A phenylalanine on a β-strand lay at the center of this site, offering its backbone for hydrogen bonds and its ring for nonpolar contact, with glutamate-bearing helices nearby. The target was a thioredoxin family protein from Euryarchaeota, possibly a single domain of it, and the binder was a nanobody.

Target sequence: MEVYHFHRTQQCYSCRTVGAYAEETVKTYFAPELESGRVVFGHINIEEPENKALVDQYEPTGSSLWIGVYDKDGFHKEENVNVWYKIGDKEAYLAYLKEVVDKRLAGDLS

Starting nanobody: QVQLVESGGGSVQAGGSLRLSCAASGYTSSNYIMGWFRQAPGKEREGVAALRTGVGYTYYADSVKGRFTVSLDNAKNTVYLQMNSLKPEDTALYYCAATRFLYGGILKPSGFDYWGQGTQVTVSA

Predicted complex (target, then binder):
């Protein structure tokens, strides 16, 4: 699965925080999955021409957090907008995103 | 640990072709990013091509688009760079690289964790 923080070249505090907390979530709770390659994480500048194919696949419109899952039925993408409501509470953000990633790794797309 | 072993470098005349190989080992998932980078004398290392192995999506620098093709052989865990219509300006030390982490761009050298030793490509006029 993939977890991407899409951003512009210039980022406001909120956009940097969404990305920083997502990175911390993945590194803290999914270190084995990062090592095995079961999880890929990235900060993706949507304005870099080299990222065009990745941006076309996920279709982000701006600063956002996306999860991509690959299974026998193909590729499934989802934007997580709820993280924006948690940027003021780091512990809540990390716990929330950990739960989402746990579900997706188990094959639960709900 | 991911380990990368490159091969296929050499000398050709302009207009010729070469195929570089990068054998990867030490990973347990097909979900990572492989990149080809190059460094000419006196220049910075630059991204040439990349492949997201989980979905097979490919990425190319504008300078090689239409001439170079990156591909994956899943059975051998080997990534290839087919280089066609080679030009003298393609002369460089070519590196294979891999990562599960991206910072800003898929062709950015600073975003890659694992590197091969490099293989020389020389294109004479």
């Amino acid at each position: 699965m993939e977890v991407y923080h899409f951003h512009r070249t210039q980022q406001c505090y909120s956009c940097r925080t969404v990305g920083a907390y997502a990175e911390e979530t993945v590194k803290t709770y999914f270190a084995p999955e990062l090592e095995s390659g079961r999880v890929v994480f990235g900060h993706i500048n949507i304005e870099e021409p080299e990222n065009k194919a990745l941006v076309d696949q996920y279709e982000p419109t701006g600063s956002s957090l996306w999860i991509g899952v690959y299974d026998k039925d193909g590729f499934h993408k989802e934007e997580n907008v709820n993280v924006w409501y948690k940027i003021g509470d780091k512990e809540a953000y990390l716990a929330y995103l950990k739960e989402v990633v746990d579900k997706r790794l188990a094959g639960d797309l709900s | 640990q991911v380990q990368l072993v490159e091969s296929g470098g050499g000398s050709v005349q302009a207009g010729g072709s070469l195929r570089l190989s990068c054998a990867a080992s030490g990973y347990t998932s097909s979900n990572y990013i492989m990149g080809w980078f190059r460094q000419a004398p006196g220049k910075e290392r630059e991204g040439v091509a990349a492949l997201r192995t989980g979905v097979g999506y490919t990425y190319y620098a504008d300078s090689v688009k239409g001439r170079f093709t990156v591909s994956l052989d899943n059975a051998k865990n080997t990534v290839y760079l087919q280089m066609n219509s080679l030009k003298p300006e393609d002369t460089a030390l070519y590196y294979c690289a891999a990562t599960r982490f991206l910072y800003g761009g898929i062709l950015k050298p600073s975003g890659f964790d694992y590197w091969g030793q490099g293989t020389q490509v020389t294109v004479s006029a």

All structures and binding outcomes here came from a predictive model, not from experiment. Residues are numbered sequentially along each chain, not by an antibody scheme.

Initially, the nanobody's CDR3 ran along the target strand from Phe41 to Asn45, CDR2 reached target Glu2, Leu54 and Tyr70, and CDR1 lay near target Gly37. Each candidate was compared with the parent sequence, the best design up to then.

## Candidate 1: position 101

Mutating phenylalanine 101 to leucine in CDR3 was predicted to be strongly deleterious. The ring had rested against target Glu23, Lys27, Leu34 and Phe41, and the mutant could not be placed reliably. Shorter, branched leucine may have fitted that patch poorly.

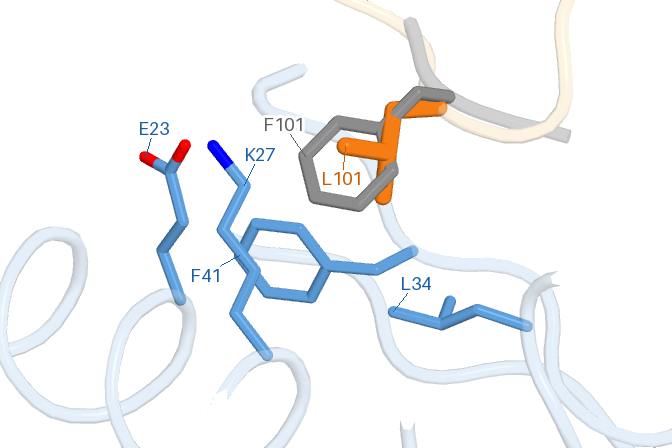
Phenylalanine 101 (old side chain, gray) to leucine (new, orange), with target Glu23, Lys27, Leu34 and Phe41 in blue. Only one of the repeated predictions is pictured each time, with dashes for its possible hydrogen bonds; only those that persist from model to model count as bonds in the text.

## Candidate 2: position 52

With arginine 52 to serine in CDR2, predicted binding was much weaker. Arginine had formed a salt bridge with target Glu2, hydrogen-bonded to Gln57 and touched Leu54. No dependable pose emerged, probably because serine lacks both the charge and the reach.

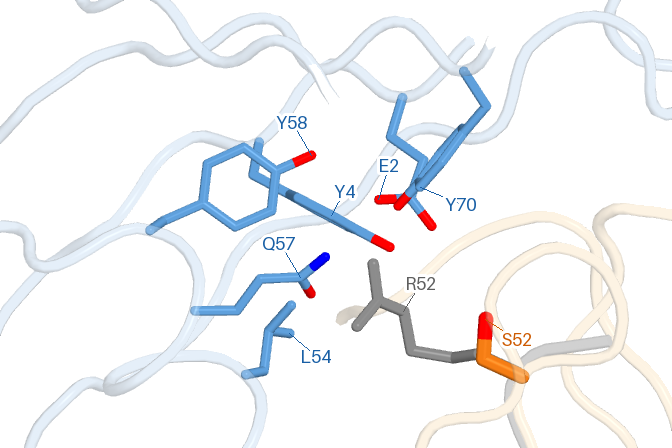
Arginine 52 to serine, overlaid on the parent pose near target Glu2, Leu54 and Gln57.

## Candidate 3: position 59

Tyrosine 59 to leucine ranked far lower. This CDR2 ring had covered target Ala53 and Leu54, and the mutant's placement was uncertain. A broad, flat side chain may suit that helix surface better.

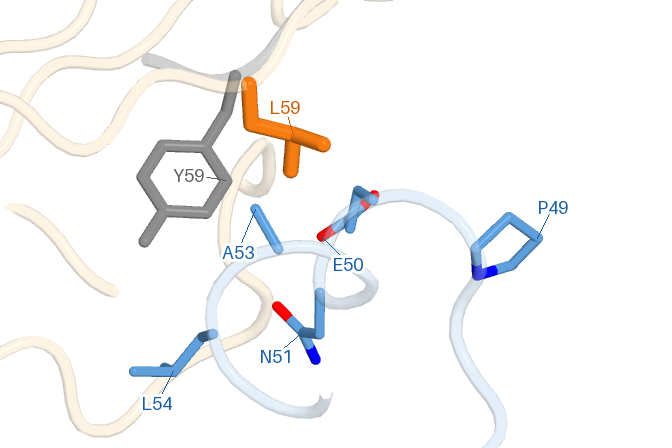
Tyrosine 59 to leucine, overlaid on the parent pose near target Ala53 and Leu54.

## Candidate 4: position 108

The calculation heavily disfavored lysine 108 to threonine. The CDR3 lysine had paired with target Glu48 and leaned on Glu50. Removing a positive charge beside these acids plausibly explained why no reliable complex formed in the model.

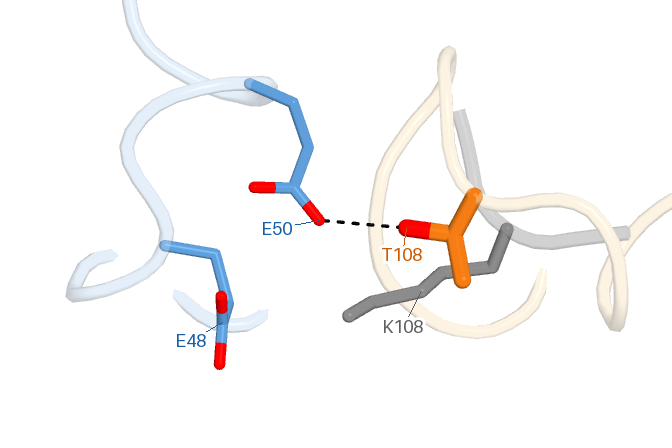
Lysine 108 to threonine beside target Glu48 and Glu50.

## Candidate 5: position 104

Glycine 104 to serine greatly weakened predicted binding. The backbone of this CDR3 glycine had hydrogen-bonded to target His43, Asn45 and Asn51. The mutant's pose was unresolved, suggesting that so close an approach tolerated little extra bulk.

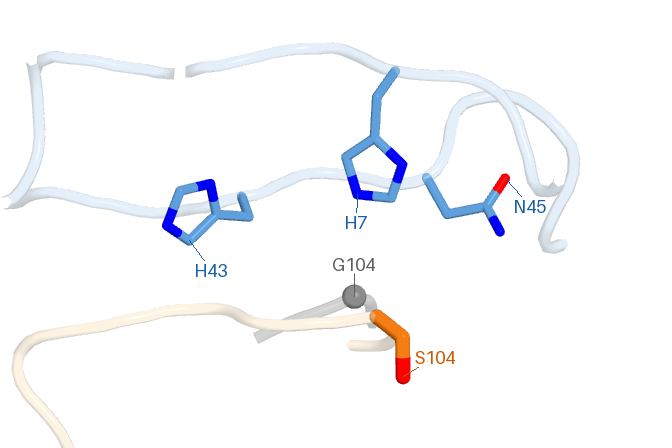
Glycine 104 to serine near target His7, His43 and Asn45.

## Candidate 6: position 107

Leucine 107 to phenylalanine, in CDR3, was strongly disfavored by the calculation. Leucine had touched only target Glu50, yet the mutant found no convincing pose. That modest contact did not explain so large an effect.

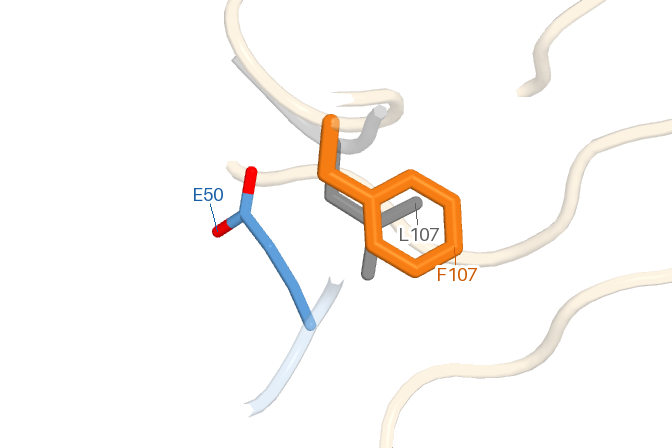
Leucine 107 to phenylalanine beside target Glu50.

## Candidate 7: positions 54, 101 and 106

Together, glycine 54 to asparagine, phenylalanine 101 to leucine and isoleucine 106 to leucine ranked lower, without a trustworthy pose. In the parent, Gly54 had no consistent target contact, while Ile106 bonded through its backbone to target Glu50 and Asn51. Leu101 had already been deleterious alone and was the likely liability; the other mutations could not be judged separately.

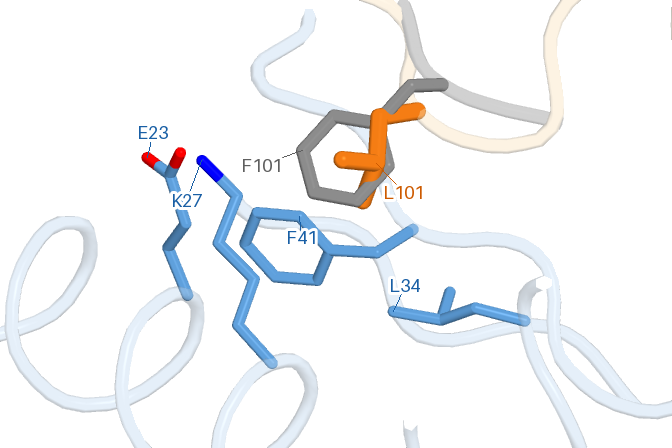
Phenylalanine 101 to leucine among target Glu23, Lys27, Leu34 and Phe41.

## Candidate 8: position 107

Predicted binding fell sharply with leucine 107 to alanine, and the model could not settle on a complex. Since both larger and smaller replacements were disfavored, leucine may have shaped CDR3 in addition to touching target Glu50.

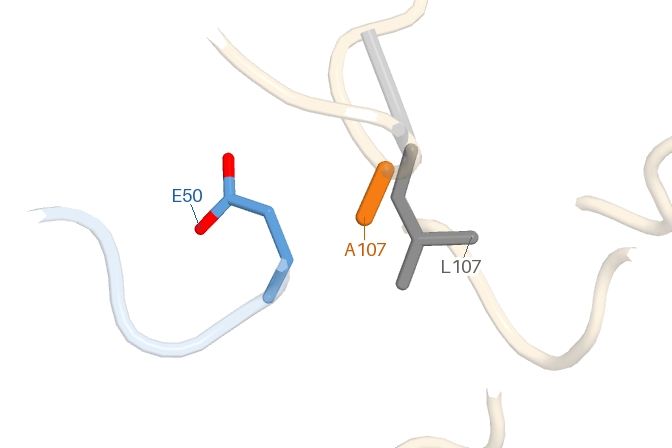
Leucine 107 to alanine beside target Glu50.

## Candidate 9: position 100

Arginine 100 to glycine was predicted to be highly deleterious. This CDR3 arginine had salt-bridged target Glu35, hydrogen-bonded to the backbone of Leu34 and Glu35, and paired its own backbone with Phe41. The mutant had no secure placement, perhaps because glycine loosened the strand pairing while offering no side-chain contact.

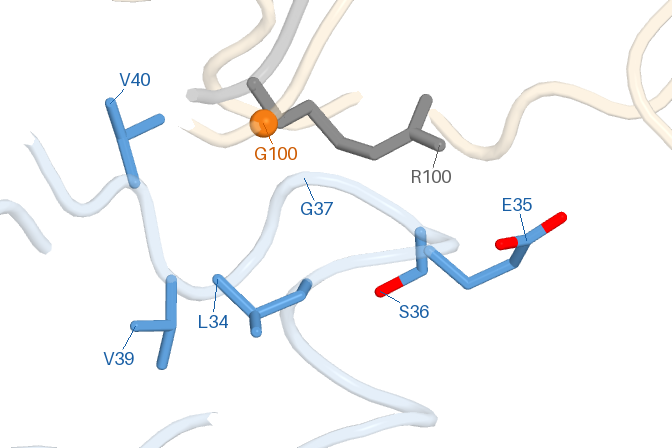
Arginine 100 to glycine near target Leu34, Glu35 and Gly37.

## Candidate 10: position 102

Leucine 102 to phenylalanine ranked much lower. Leucine had sat against target Ile44, its backbone bonded to Phe41 and His43. The pose became doubtful, possibly because a ring crowded this central stretch of CDR3.

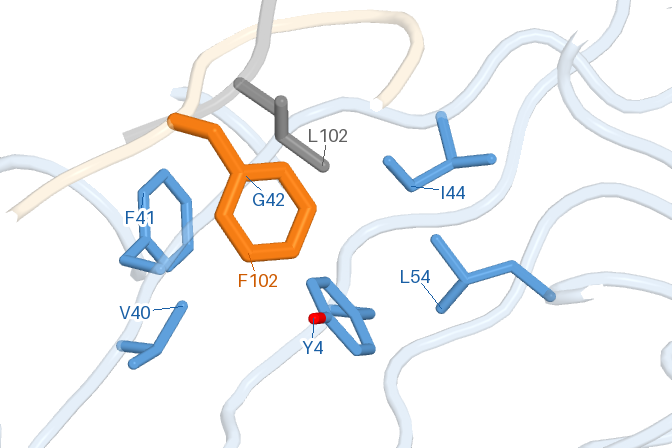
Leucine 102 to phenylalanine near target Phe41, Gly42 and Ile44.

## Candidate 11: positions 33, 100 and 106

Isoleucine 33 to valine, arginine 100 to serine and isoleucine 106 to leucine were jointly predicted to be highly beneficial, and this became the parent sequence. Ser100 gave up the salt bridge to target Glu35 but kept hydrogen bonds to the Leu34 and Phe41 backbones and gained contact with Val40. Leu106 kept its backbone bonds while its packing moved from target Glu50 to Leu54, a better chemical match. In CDR1, Val33 lost isoleucine's faint contact with target Tyr4 and Val40.

Elsewhere, binder Tyr32 reached target Glu35, while binder Asn31 and Tyr59 let go of target Met1 and Leu54, respectively. No single mutation could be credited, but the Glu35 salt bridge was evidently dispensable in this combination.

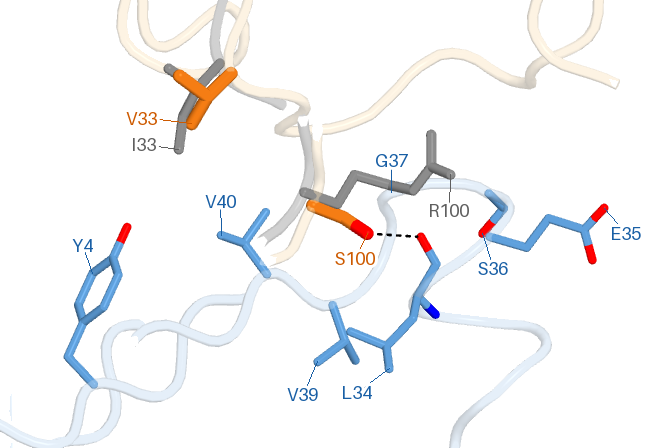
Arginine 100 to serine and isoleucine 33 to valine near target Tyr4, Leu34, Glu35 and Val40.

## Candidate 12: position 27

Tyrosine 27 to valine was predicted to be neutral and was not retained. The CDR1 tyrosine had only grazed target Ser36 and valine made no lasting contact, so little seemed at stake.

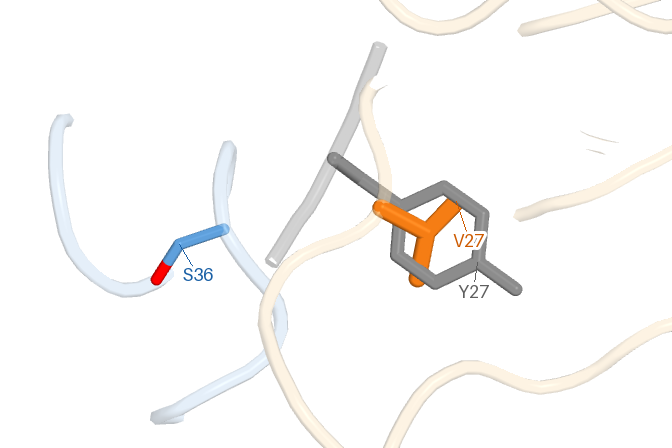
Tyrosine 27 to valine near target Ser36.

## Candidate 13: position 101

For phenylalanine 101 to tyrosine, predicted binding was far weaker. In this parent the ring contacted target Glu23, Lys27, Phe41 and His43. The added hydroxyl may have lacked room or been costly to bury, leaving the pose uncertain.

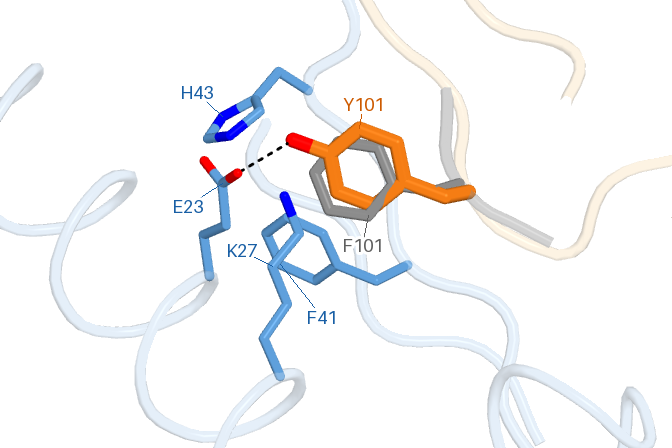
Phenylalanine 101 to tyrosine among target Glu23, Lys27, Phe41 and His43.

## Candidate 14: position 100

The calculation strongly disfavored serine 100 to phenylalanine and gave no reliable complex. Serine had nestled against target Leu34 and Val40. A rigid ring could not replace its side-chain hydrogen bond and probably fitted less readily than serine or flexible arginine.

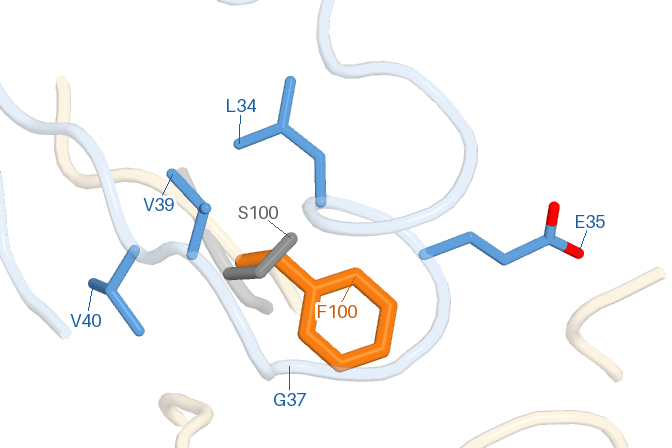
Serine 100 to phenylalanine near target Leu34, Glu35 and Val40.

## Candidate 15: position 101

Phenylalanine 101 to methionine was favored by the calculation and carried forward. Methionine kept contact with target Glu23, Lys27 and Phe41 and exchanged His43 for Leu34, while binder Tyr59 regained target Leu54. An unbranched, flexible nonpolar chain may have followed this surface better than leucine or either ring.

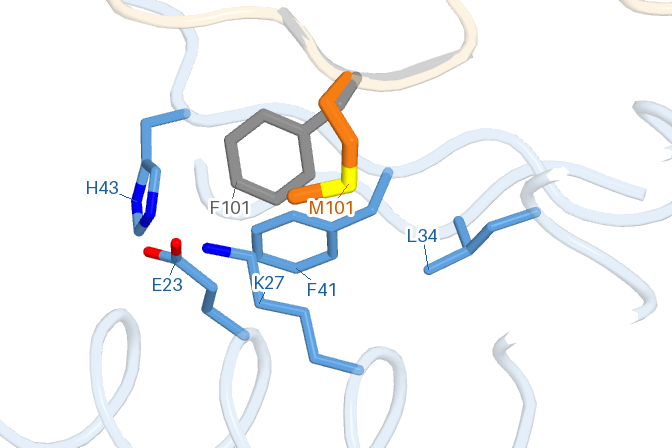
Phenylalanine 101 to methionine among target Glu23, Lys27, Leu34, Phe41 and His43.

## Candidate 16: positions 57, 105 and 107

Combining tyrosine 57 to asparagine, glycine 105 to asparagine and leucine 107 to alanine ranked far lower, with no credible pose. Binder Tyr57 had leaned on target Gln57, Gly105 had skimmed target His43, Glu50 and Asn51, and Leu107 had touched and backbone-bonded to target Glu50. Ala107, deleterious alone earlier, could have accounted for the loss.

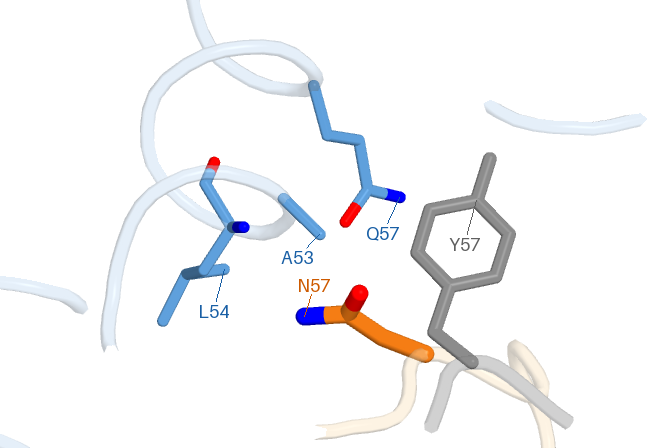
Tyrosine 57 to asparagine, overlaid on the parent pose near target Ala53, Leu54 and Gln57.

## Candidate 17: position 32

Tyrosine 32 to glutamine in CDR1 weakened predicted binding. Tyrosine had only brushed target Gly37 and Val40, whereas glutamine settled against Gly37. However, binder Asn31 lost its hydrogen bond to the target Arg38 backbone, so the ring may have helped position CDR1.

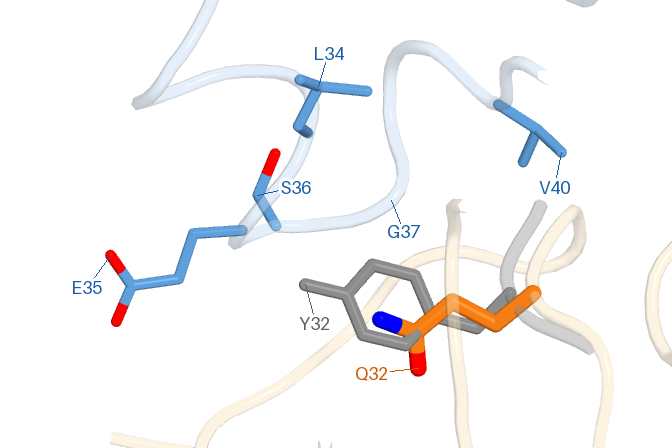
Tyrosine 32 to glutamine near target Gly37 and Val40.

## Candidate 18: positions 32, 59 and 103

Tyrosine 32 to leucine, tyrosine 59 to phenylalanine and tyrosine 103 to leucine were together predicted to be very deleterious. Tyr32 had lain near target Gly37 and Tyr59 over target Ala53 and Leu54; Tyr103 had hydrogen-bonded to target Glu23 and Lys27 and touched His43. Leucine could not supply those bonds, but with the pose undetermined, the blame could not be apportioned.

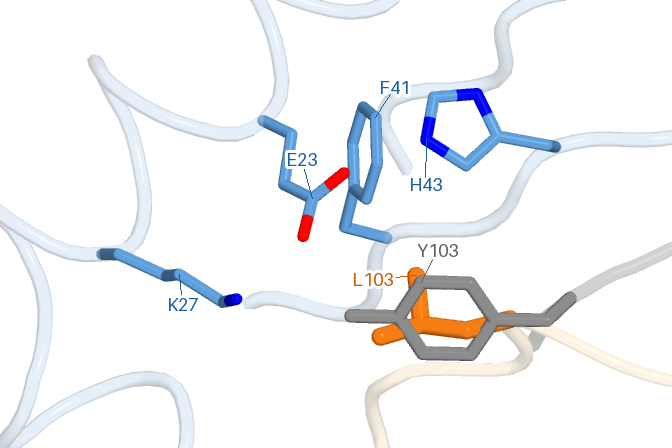
Tyrosine 103 to leucine near target Glu23, Lys27 and His43.

## Candidate 19: position 54

Glycine 54 to asparagine ranked higher and was adopted. Where glycine had made no regular contact, the CDR2 asparagine hydrogen-bonded to target Glu2 and rested on Tyr70, likely explaining the gain. Binder Arg52 picked up target Leu54 as binder Leu106 released it, and binder Tyr59 shifted from target Ala53 and Leu54 to Pro49 and Glu50. This mutation's benefit had apparently been masked in candidate 7.

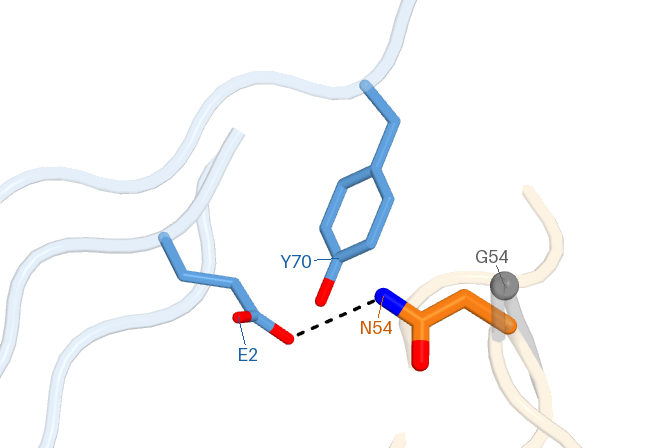
Glycine 54 to asparagine beside target Glu2 and Tyr70.

## What the predictions favored

Candidate 19 was the best overall, ranking far above the start with a confidently modelled interface. It carried the new residues Val33, Asn54, Ser100, Met101 and Leu106.

Final nanobody: QVQLVESGGGSVQAGGSLRLSCAASGYTSSNYVMGWFRQAPGKEREGVAALRTNVGYTYYADSVKGRFTVSLDNAKNTVYLQMNSLKPEDTALYYCAATSMLYGGLLKPSGFDYWGQGTQVTVSA

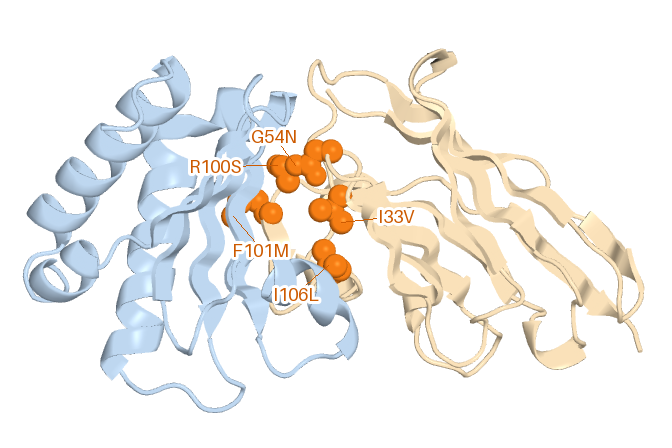
The final complex, with the target pale blue, the binder pale orange and side chains differing from the start as orange spheres.

The predictions favored a CDR3 paired with the backbone of target Phe41, His43 and Asn45 through binder positions 100, 102 and 104. The preferred side chains there were small, polar serine (adopted within a combination), leucine and glycine, respectively. Between them, flexible Met101 covered target Leu34 and Phe41, and Tyr103 hydrogen-bonded to target Glu23.

Around that core, the calculation favored positive charge near target acids: binder Arg52 at Glu2, reinforced by the amide of binder Asn54, and binder Lys108 at Glu48 and Glu50. It also preferred to keep the binder's Tyr32 and Tyr59 rings and Leu107.

The changes to avoid were removing those charges, placing glycine or phenylalanine at 100, using leucine or tyrosine at 101, enlarging 102 or 104, and resizing 107.